Minibinder design against a nuclear transport factor 2 family protein

A tryptophan on a beta strand is the landmark of this site, on a nuclear transport factor 2 family protein from Hyphomicrobiales. The starting design, a 67-residue minibinder, lays two helices across the sheet and touches the tryptophan with both. All structures and outcomes here come from computation, and none has been measured.

Target sequence: MLEAAVDAFFTGWASGDWTAFLDCCDETMTFQFPIGEQRGRHGPPEGKRALIAWTAAHQAQGNRITESTVDLKLFAADWVIVCDRGSGTIGGAPYTGLHAIFMRADSTGKLVEFREYFGEIAA

Starting design: SIEEEIEVLEKFKEEALEEIDKTFEPSSKFAKNLTPEEIERYRETQKRLVKKGADELIEELEEELAQ

Here is the predicted structure of the unmutated complex.
Amino acid sequence: MLEAAVDAFFTGWASGDWTAFLDCCDETMTFQFPIGEQRGRHGPPEGKRALIAWTAAHQAQGNRITESTVDLKLFAADWVIVCDRGSGTIGGAPYTGLHAIFMRADSTGKLVEFREYFGEIAA
Amino acid sequence: SIEEEIEVLEKFKEEALEEIDKTFEPSSKFAKNLTPEEIERYRETQKRLVKKGADELIEELEEELAQ
């Protein structure tokens, strides 16, 4: 369940098709992202709407993260933490960044929490 | 319960920090082709992000308990 959501998230970034990831997300989810138009914490019912807007914006801009080194993927109870070093193209410019991603699933296996934190890589 | 979720996140944080240290051991395959400076920087950055995320989640749950 959480493994599939992690895979769908990275597939969304690599392909620009977020459908599988959005299907993993519960309608009552909280979505939190550290930057951009949808930055901040969006609890229900706004959380999934914010996520949909976030994915639509990235798709429309042609944003991709196509190379990712996963430094950590650890599951405990209903949580997963993924840490990666991802690179690709954001807003038409080369992008490289370090990320920590937290996801939590409910008893049905749908995501009810998604939260991401950014670090940076010095050139 | 909220208390149980806090306990899960506390343990999870500690486990994640330990696993990051293992990932960035100089002999690990994940550290292959990294300079000593990159190893230190990536390790400390990823640990900082894990601490920040786990601590913020725990703080939010603690605030929920106080309601």

Each mutant is built on the current lead, initially the starting design, and compared with it. Mutations are always in the binder. Residues numbered above 67 are the target's, and lower numbers are the binder's unless stated otherwise.

The Leu49Lys mutant is set against the current lead, and its predicted binding is far inferior. Leu49, on helix 2, lies against the target's His99, Ala100, Tyr117, Phe118 and Gly119. With lysine, no reliable complex emerges, probably because a charge is costly to bury in this largely nonpolar patch.

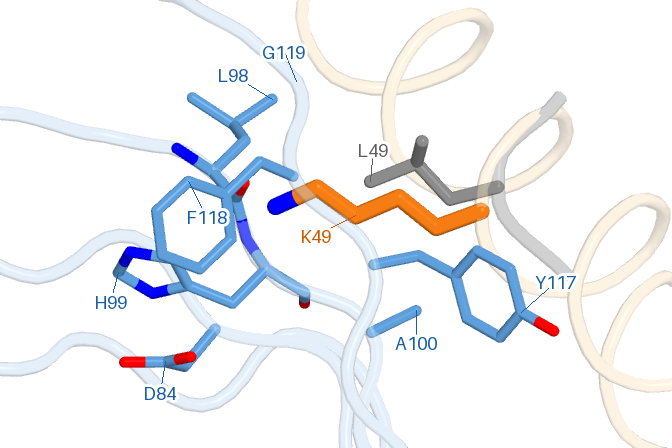
Leu49Lys laid onto the earlier design's pose near target His99, Ala100 and Tyr117 to Gly119, with the old side chain gray, the new one orange and target residues blue. Throughout, dashed lines are the polar contacts of just the one model drawn; only those that persist from model to model count as bonds in the text.

For Glu5Gln, predicted affinity falls. Glu5, early in helix 1, hydrogen bonds to Trp79 but sits near the like charge of Asp78. Glutamine only grazes Trp79 and Arg104, suggesting that the bond is worth more than relief from the repulsion.

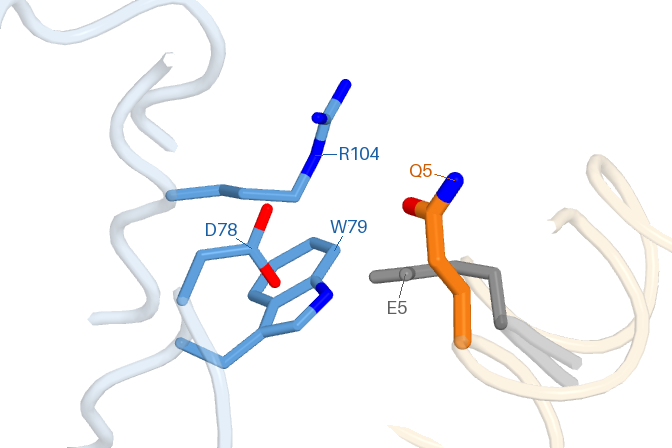
Glu5Gln with target Asp78, Trp79 and Arg104.

Tyr42Gln + Gln46Leu reduces modelled affinity. On helix 2, Tyr42 covers Arg85, Leu98 and Ile121, while glutamine reaches only Arg85. Leu46 touches Asp71 and Cys83 but cannot make the hydrogen bonds of Gln46 to Asp71 and the Asp84 backbone. Thr23 also loses Asp71. Either mutation could be responsible.

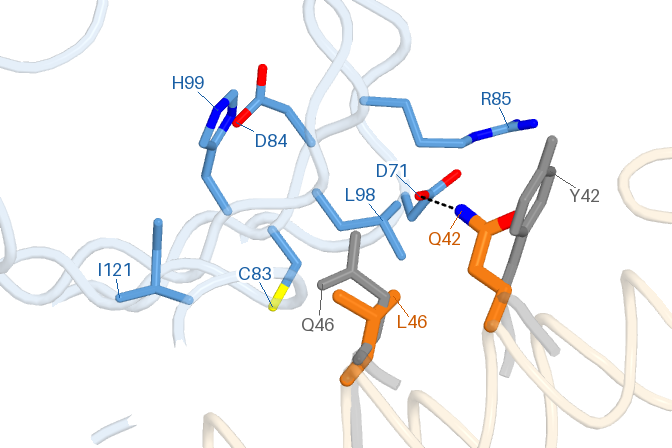
Tyr42Gln + Gln46Leu with target Asp71, Cys83, Asp84, Arg85, Leu98 and Ile121.

Glu19Ala leaves the design about as good a binder in the prediction. Glu19 on helix 1 rests on Leu72, which alanine hardly reaches, so that contact seems dispensable. The bond from Glu5 to Trp79 also disappears, so that bond alone may not explain the Glu5Gln result.

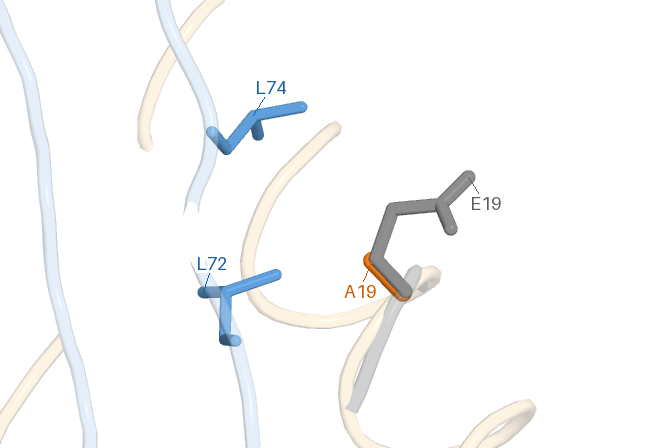
Glu19Ala with target Leu72 and Leu74.

Ala16Gln + Val50Ile proves far inferior in computed binding. Ala16 on helix 1 lightly touches Leu72, Leu74 and Ile81, and Val50 on helix 2 skims Ile81, Cys83, Ala100 and Phe102. The mutant has no dependable placement. One or both larger side chains may hold the helices off the sheet.

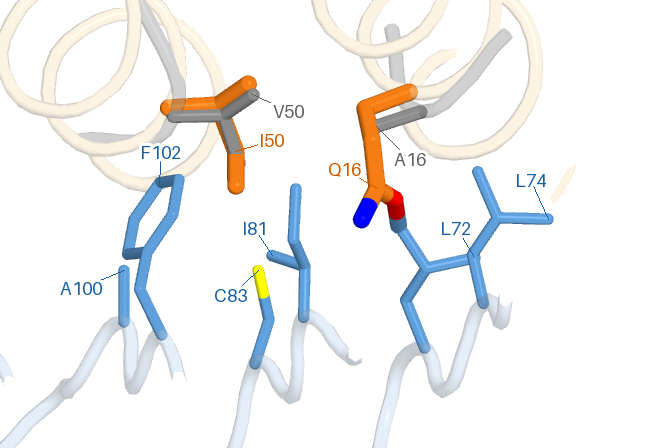
Ala16Gln + Val50Ile with target Leu72, Leu74, Ile81, Cys83, Ala100 and Phe102.

With Glu15Gln + Gly53Val, expected affinity drops. Both positions turn glancing contacts into packing, Gln15 from helix 1 on Leu74 and Val53 from helix 2 on Phe102 and Tyr117. However, Ile20 loses Leu72 and Glu5 loses its bond to Trp79. The added bulk may shift helix 1, though neither mutation is tested alone.

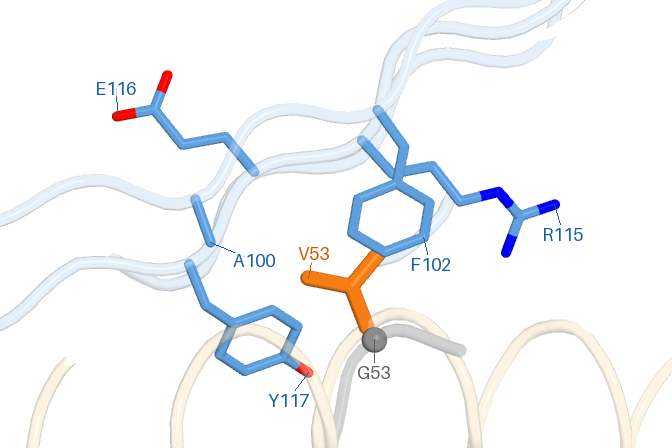
Gly53Val with target Ala100, Phe102 and Tyr117.

Glu60Lys lowers predicted affinity. Glu60, late in helix 2, forms salt bridges with the target's Arg41 and Arg115. Lysine gives up both and brings a positive charge beside target Arg41, which likely explains the loss.

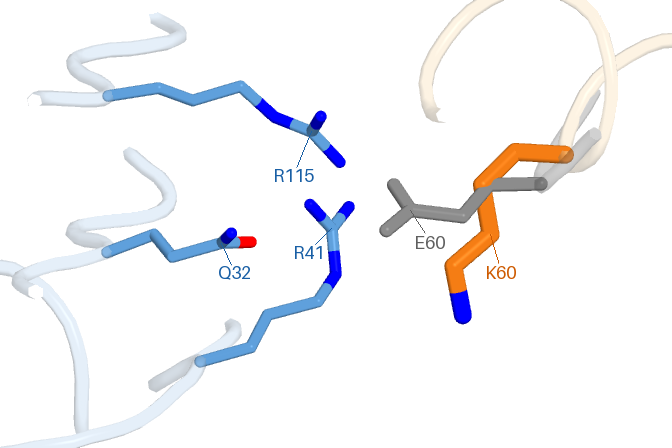
Glu60Lys with target Gln32, Arg41 and Arg115.

Phe12Tyr makes a weaker binder in the model. Phe12, on helix 1, nestles among Leu74, Phe75, Ala76, Trp79, Val80 and Ile81. Tyrosine keeps these neighbours and adds hydrogen bonds to the backbone of Leu74, Trp79 and Ile81, while Glu5 loses its bond. The new bonds may not repay the cost of burying a hydroxyl.

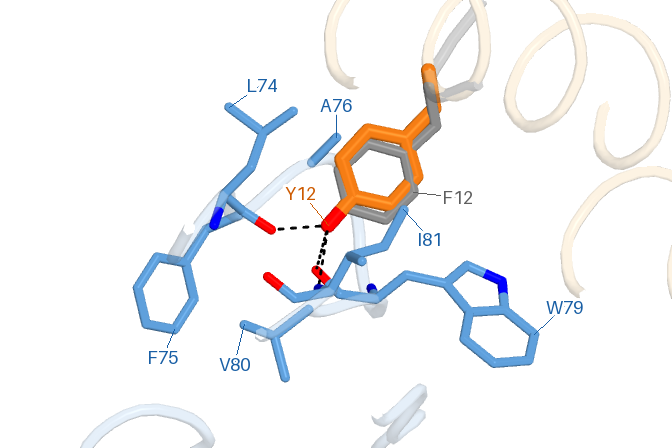
Phe12Tyr with target Leu74 to Ala76 and Trp79 to Ile81.

Against the current lead, Phe12Tyr + Glu60Asn is predicted to bind far worse. No trustworthy pose remains. Tyrosine alone costs less, so removing the charge that pairs Glu60 with two arginines probably compounds the damage.

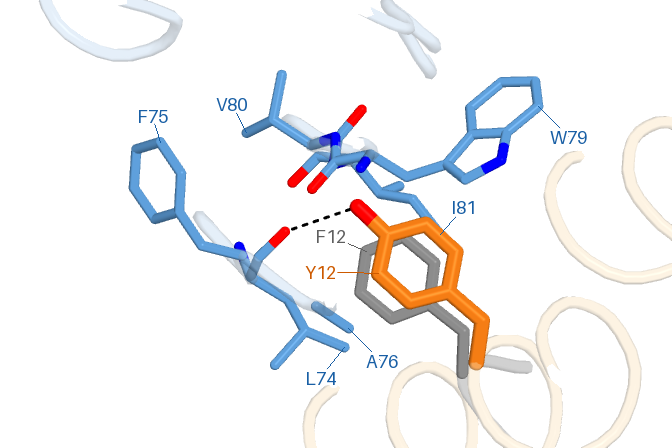
Phe12Tyr with target Leu74 to Ala76 and Trp79 to Ile81.

For Phe12Met, computed affinity rises. Methionine keeps the ring's contacts except Phe75, and the binder's Phe24 gains packing on Arg85. A flexible, nonpolar chain may fit this pocket better than either rigid ring. This mutant becomes the current lead.

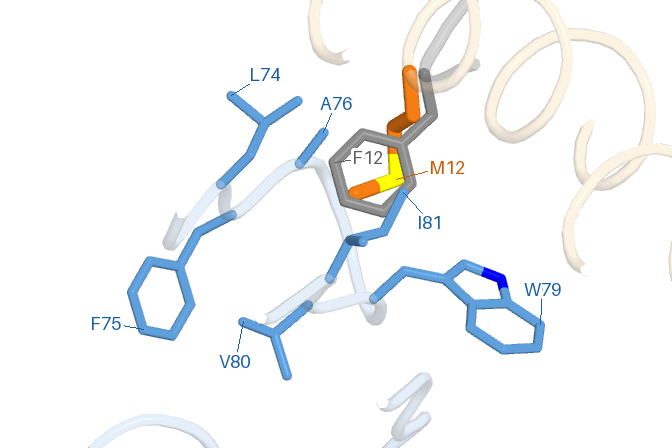
Phe12Met with target Leu74 to Ala76 and Trp79 to Ile81.

Arg41Phe + Leu57Asp sharply reduces predicted affinity. On helix 2, the binder's Arg41 forms a salt bridge with Glu120, and Leu57 packs against Trp79, Phe102 and Arg115. The mutant cannot be placed with confidence. It removes an ion pair and puts a short acid against aromatic rings, and either could contribute.

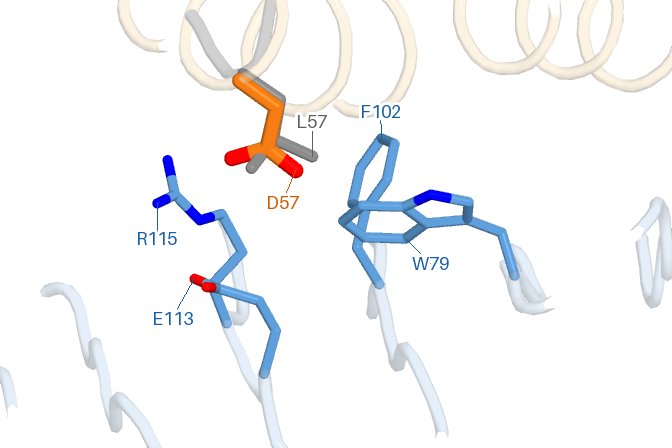
Leu57Asp laid onto the earlier design's pose, with target Trp79, Phe102, Glu113 and Arg115.

Tyr42Asp leaves a weaker predicted binder. Aspartate trades the ring's packing on Arg85 for a salt bridge and still touches Leu98. Meanwhile Ile20 loses Leu72, Phe24 loses Arg85, and the binder's Arg41 loses its bridge to Glu120. The broad ring seems to support this region better than a charge does.

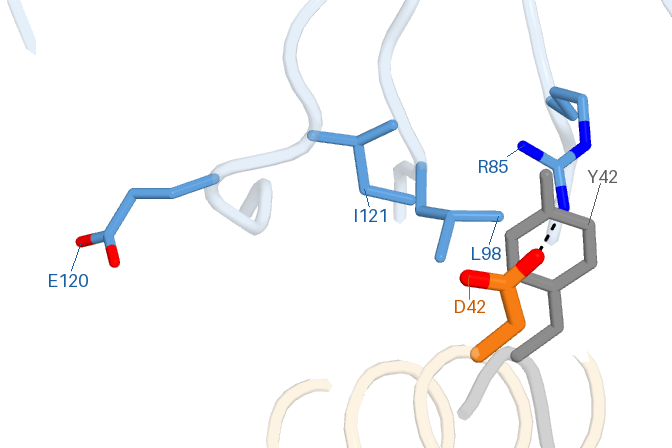
Tyr42Asp with target Arg85, Leu98, Glu120 and Ile121.

The Glu60Tyr mutant is far inferior to the current lead in modelled binding. Tyrosine leans on the target's Arg41, but both salt bridges go, and a new one from Glu56 to Arg115 does not make up for them. As with lysine, the missing negative charge is the likely cause.

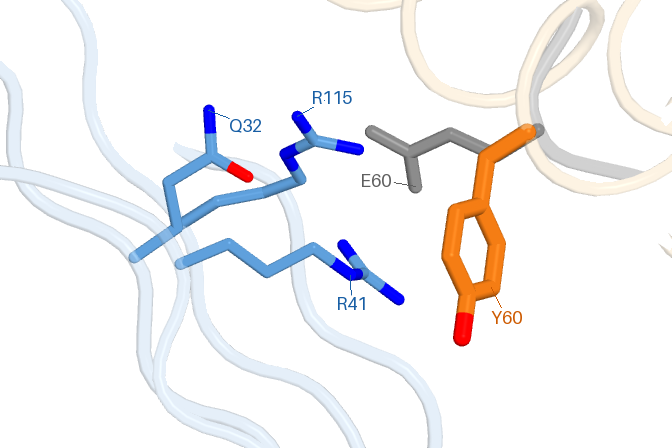
Glu60Tyr with target Gln32, Arg41 and Arg115.

With Met12Phe + Glu15Ile, predicted affinity falls steeply. The restored ring regains Phe75, and Ile15 packs on Leu74 as glutamate does in the current lead. Ile20 loses Leu72, and Gln46 loses its bond to Asp71. Undoing the methionine probably accounts for part of the drop, but the isoleucine's share is not isolated.

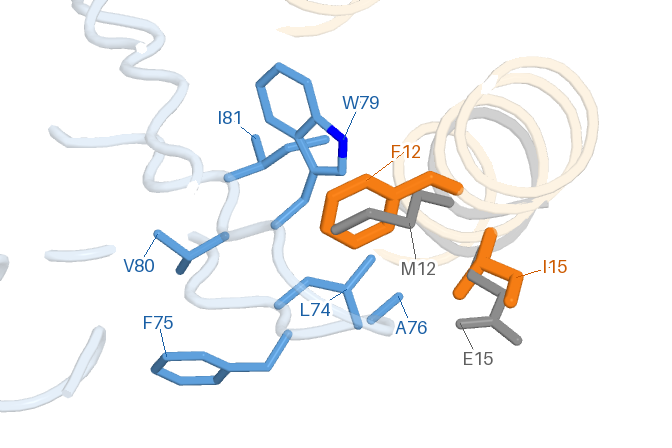
Met12Phe + Glu15Ile with target Leu74 to Ala76 and Trp79 to Ile81.

Gln46Tyr is roughly neutral for computed affinity. Tyrosine preserves the hydrogen bonds to Asp71 and the Asp84 backbone and adds one to the Arg85 backbone. Thr23 loses Asp71 and Met12 loses Val80, so gains and losses may cancel. Gln46 is retained.

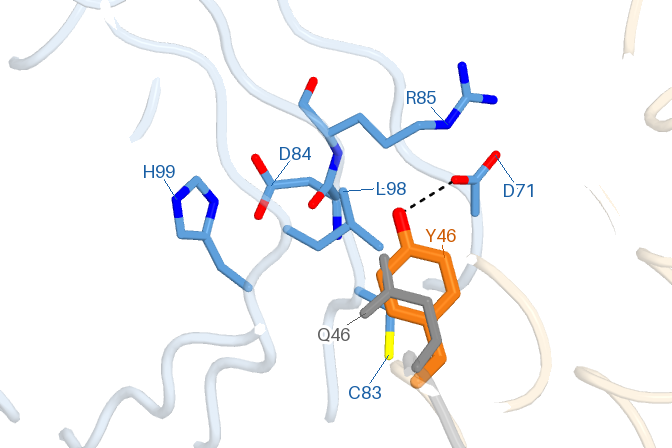
Gln46Tyr with target Asp71, Cys83, Asp84, Arg85 and Leu98.

Leu34Met + Lys52Arg gives a binder predicted to be weaker. Position 34, in the connecting loop, only brushes Arg85 either way, and position 52 on helix 2 stays on Tyr117. Ile20 loses Leu72 while Leu57 gains Glu113, but these contacts offer no clear explanation.

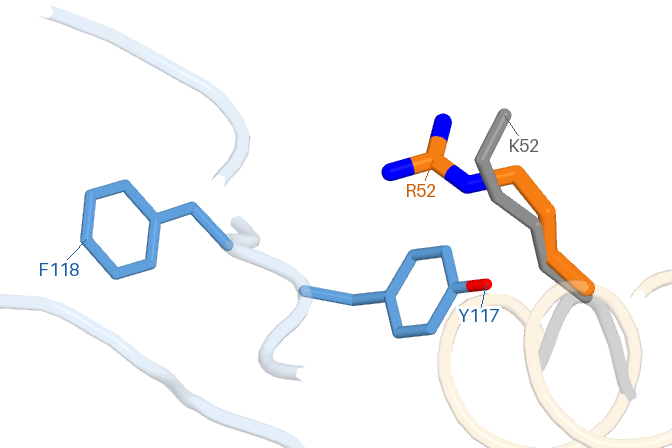
Lys52Arg with target Tyr117 and Phe118.

Compared with the current lead, Ala31Val + Arg41His is superior in predicted binding. Loop position 31 has no lasting target contact before or after. His41 replaces the salt bridge to Glu120 with a hydrogen bond to its backbone and packs on Ala122 and Ala123, while Tyr42 regains Ile121. A closer fit to the target's tail is plausible, but valine could also help by shaping the loop. Both mutations pass into the current lead.

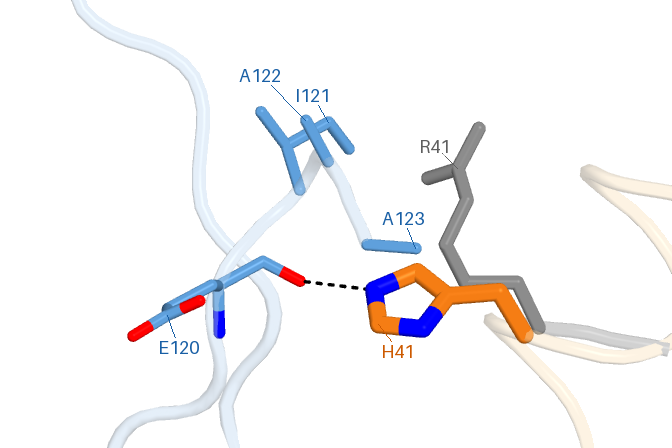
Arg41His with target Glu120, Ile121, Ala122 and Ala123.

For Ile20Leu + Leu57Glu, expected affinity declines. Leu20 on helix 1 keeps Leu72 and adds Asp71 and Cys83. Glu57 gains a salt bridge with Arg115 but loses Phe102, and both it and Glu60 now lie near the like charge of Glu113. An acid may suit this spot poorly, although the two mutations are not separated.

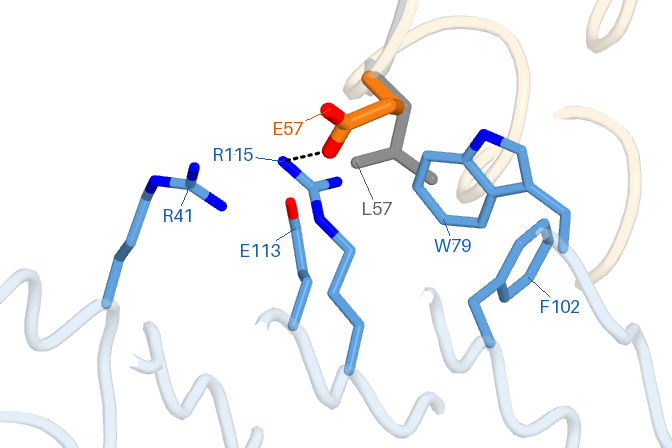
Leu57Glu with target Arg41, Trp79, Phe102, Glu113 and Arg115.

The best design overall carries Phe12Met + Ala31Val + Arg41His. It is predicted to bind far better than the starting design, with a confidently modelled interface.

Final design: SIEEEIEVLEKMKEEALEEIDKTFEPSSKFVKNLTPEEIEHYRETQKRLVKKGADELIEELEEELAQ

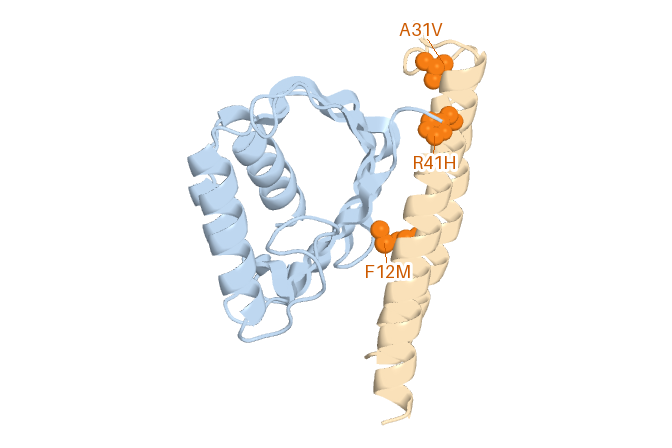
The whole final complex, with the target pale blue, the binder pale orange and the side chains that differ from the start as orange spheres.

The predictions favor a nonpolar centre with specific polar partners around it. Binder position 12 does best with methionine beside the target's Trp79 and Ile81, ahead of phenylalanine and then tyrosine. Leucine suits position 49 against Ala100 and Tyr117, and probably position 57 against Trp79 and Phe102. Around these, the models favor glutamate at 60 for the target's two arginines, glutamate at 5 near Trp79, tyrosine at 42 over Arg85 and Leu98, and glutamine or tyrosine at 46 to hydrogen bond with Asp71. Histidine at 41 is favored along the target's tail, at least together with Val31, while position 19 tolerates alanine.

The changes to avoid, on these predictions, are a charge at 49, a hydroxyl at 12 and loss of the acid at 60. Acids at 57 and extra bulk at 16, 50 or 53 are also suspect, though tested only in pairs. Several mutants add contacts yet fare worse, so a new contact should be weighed against what it displaces elsewhere.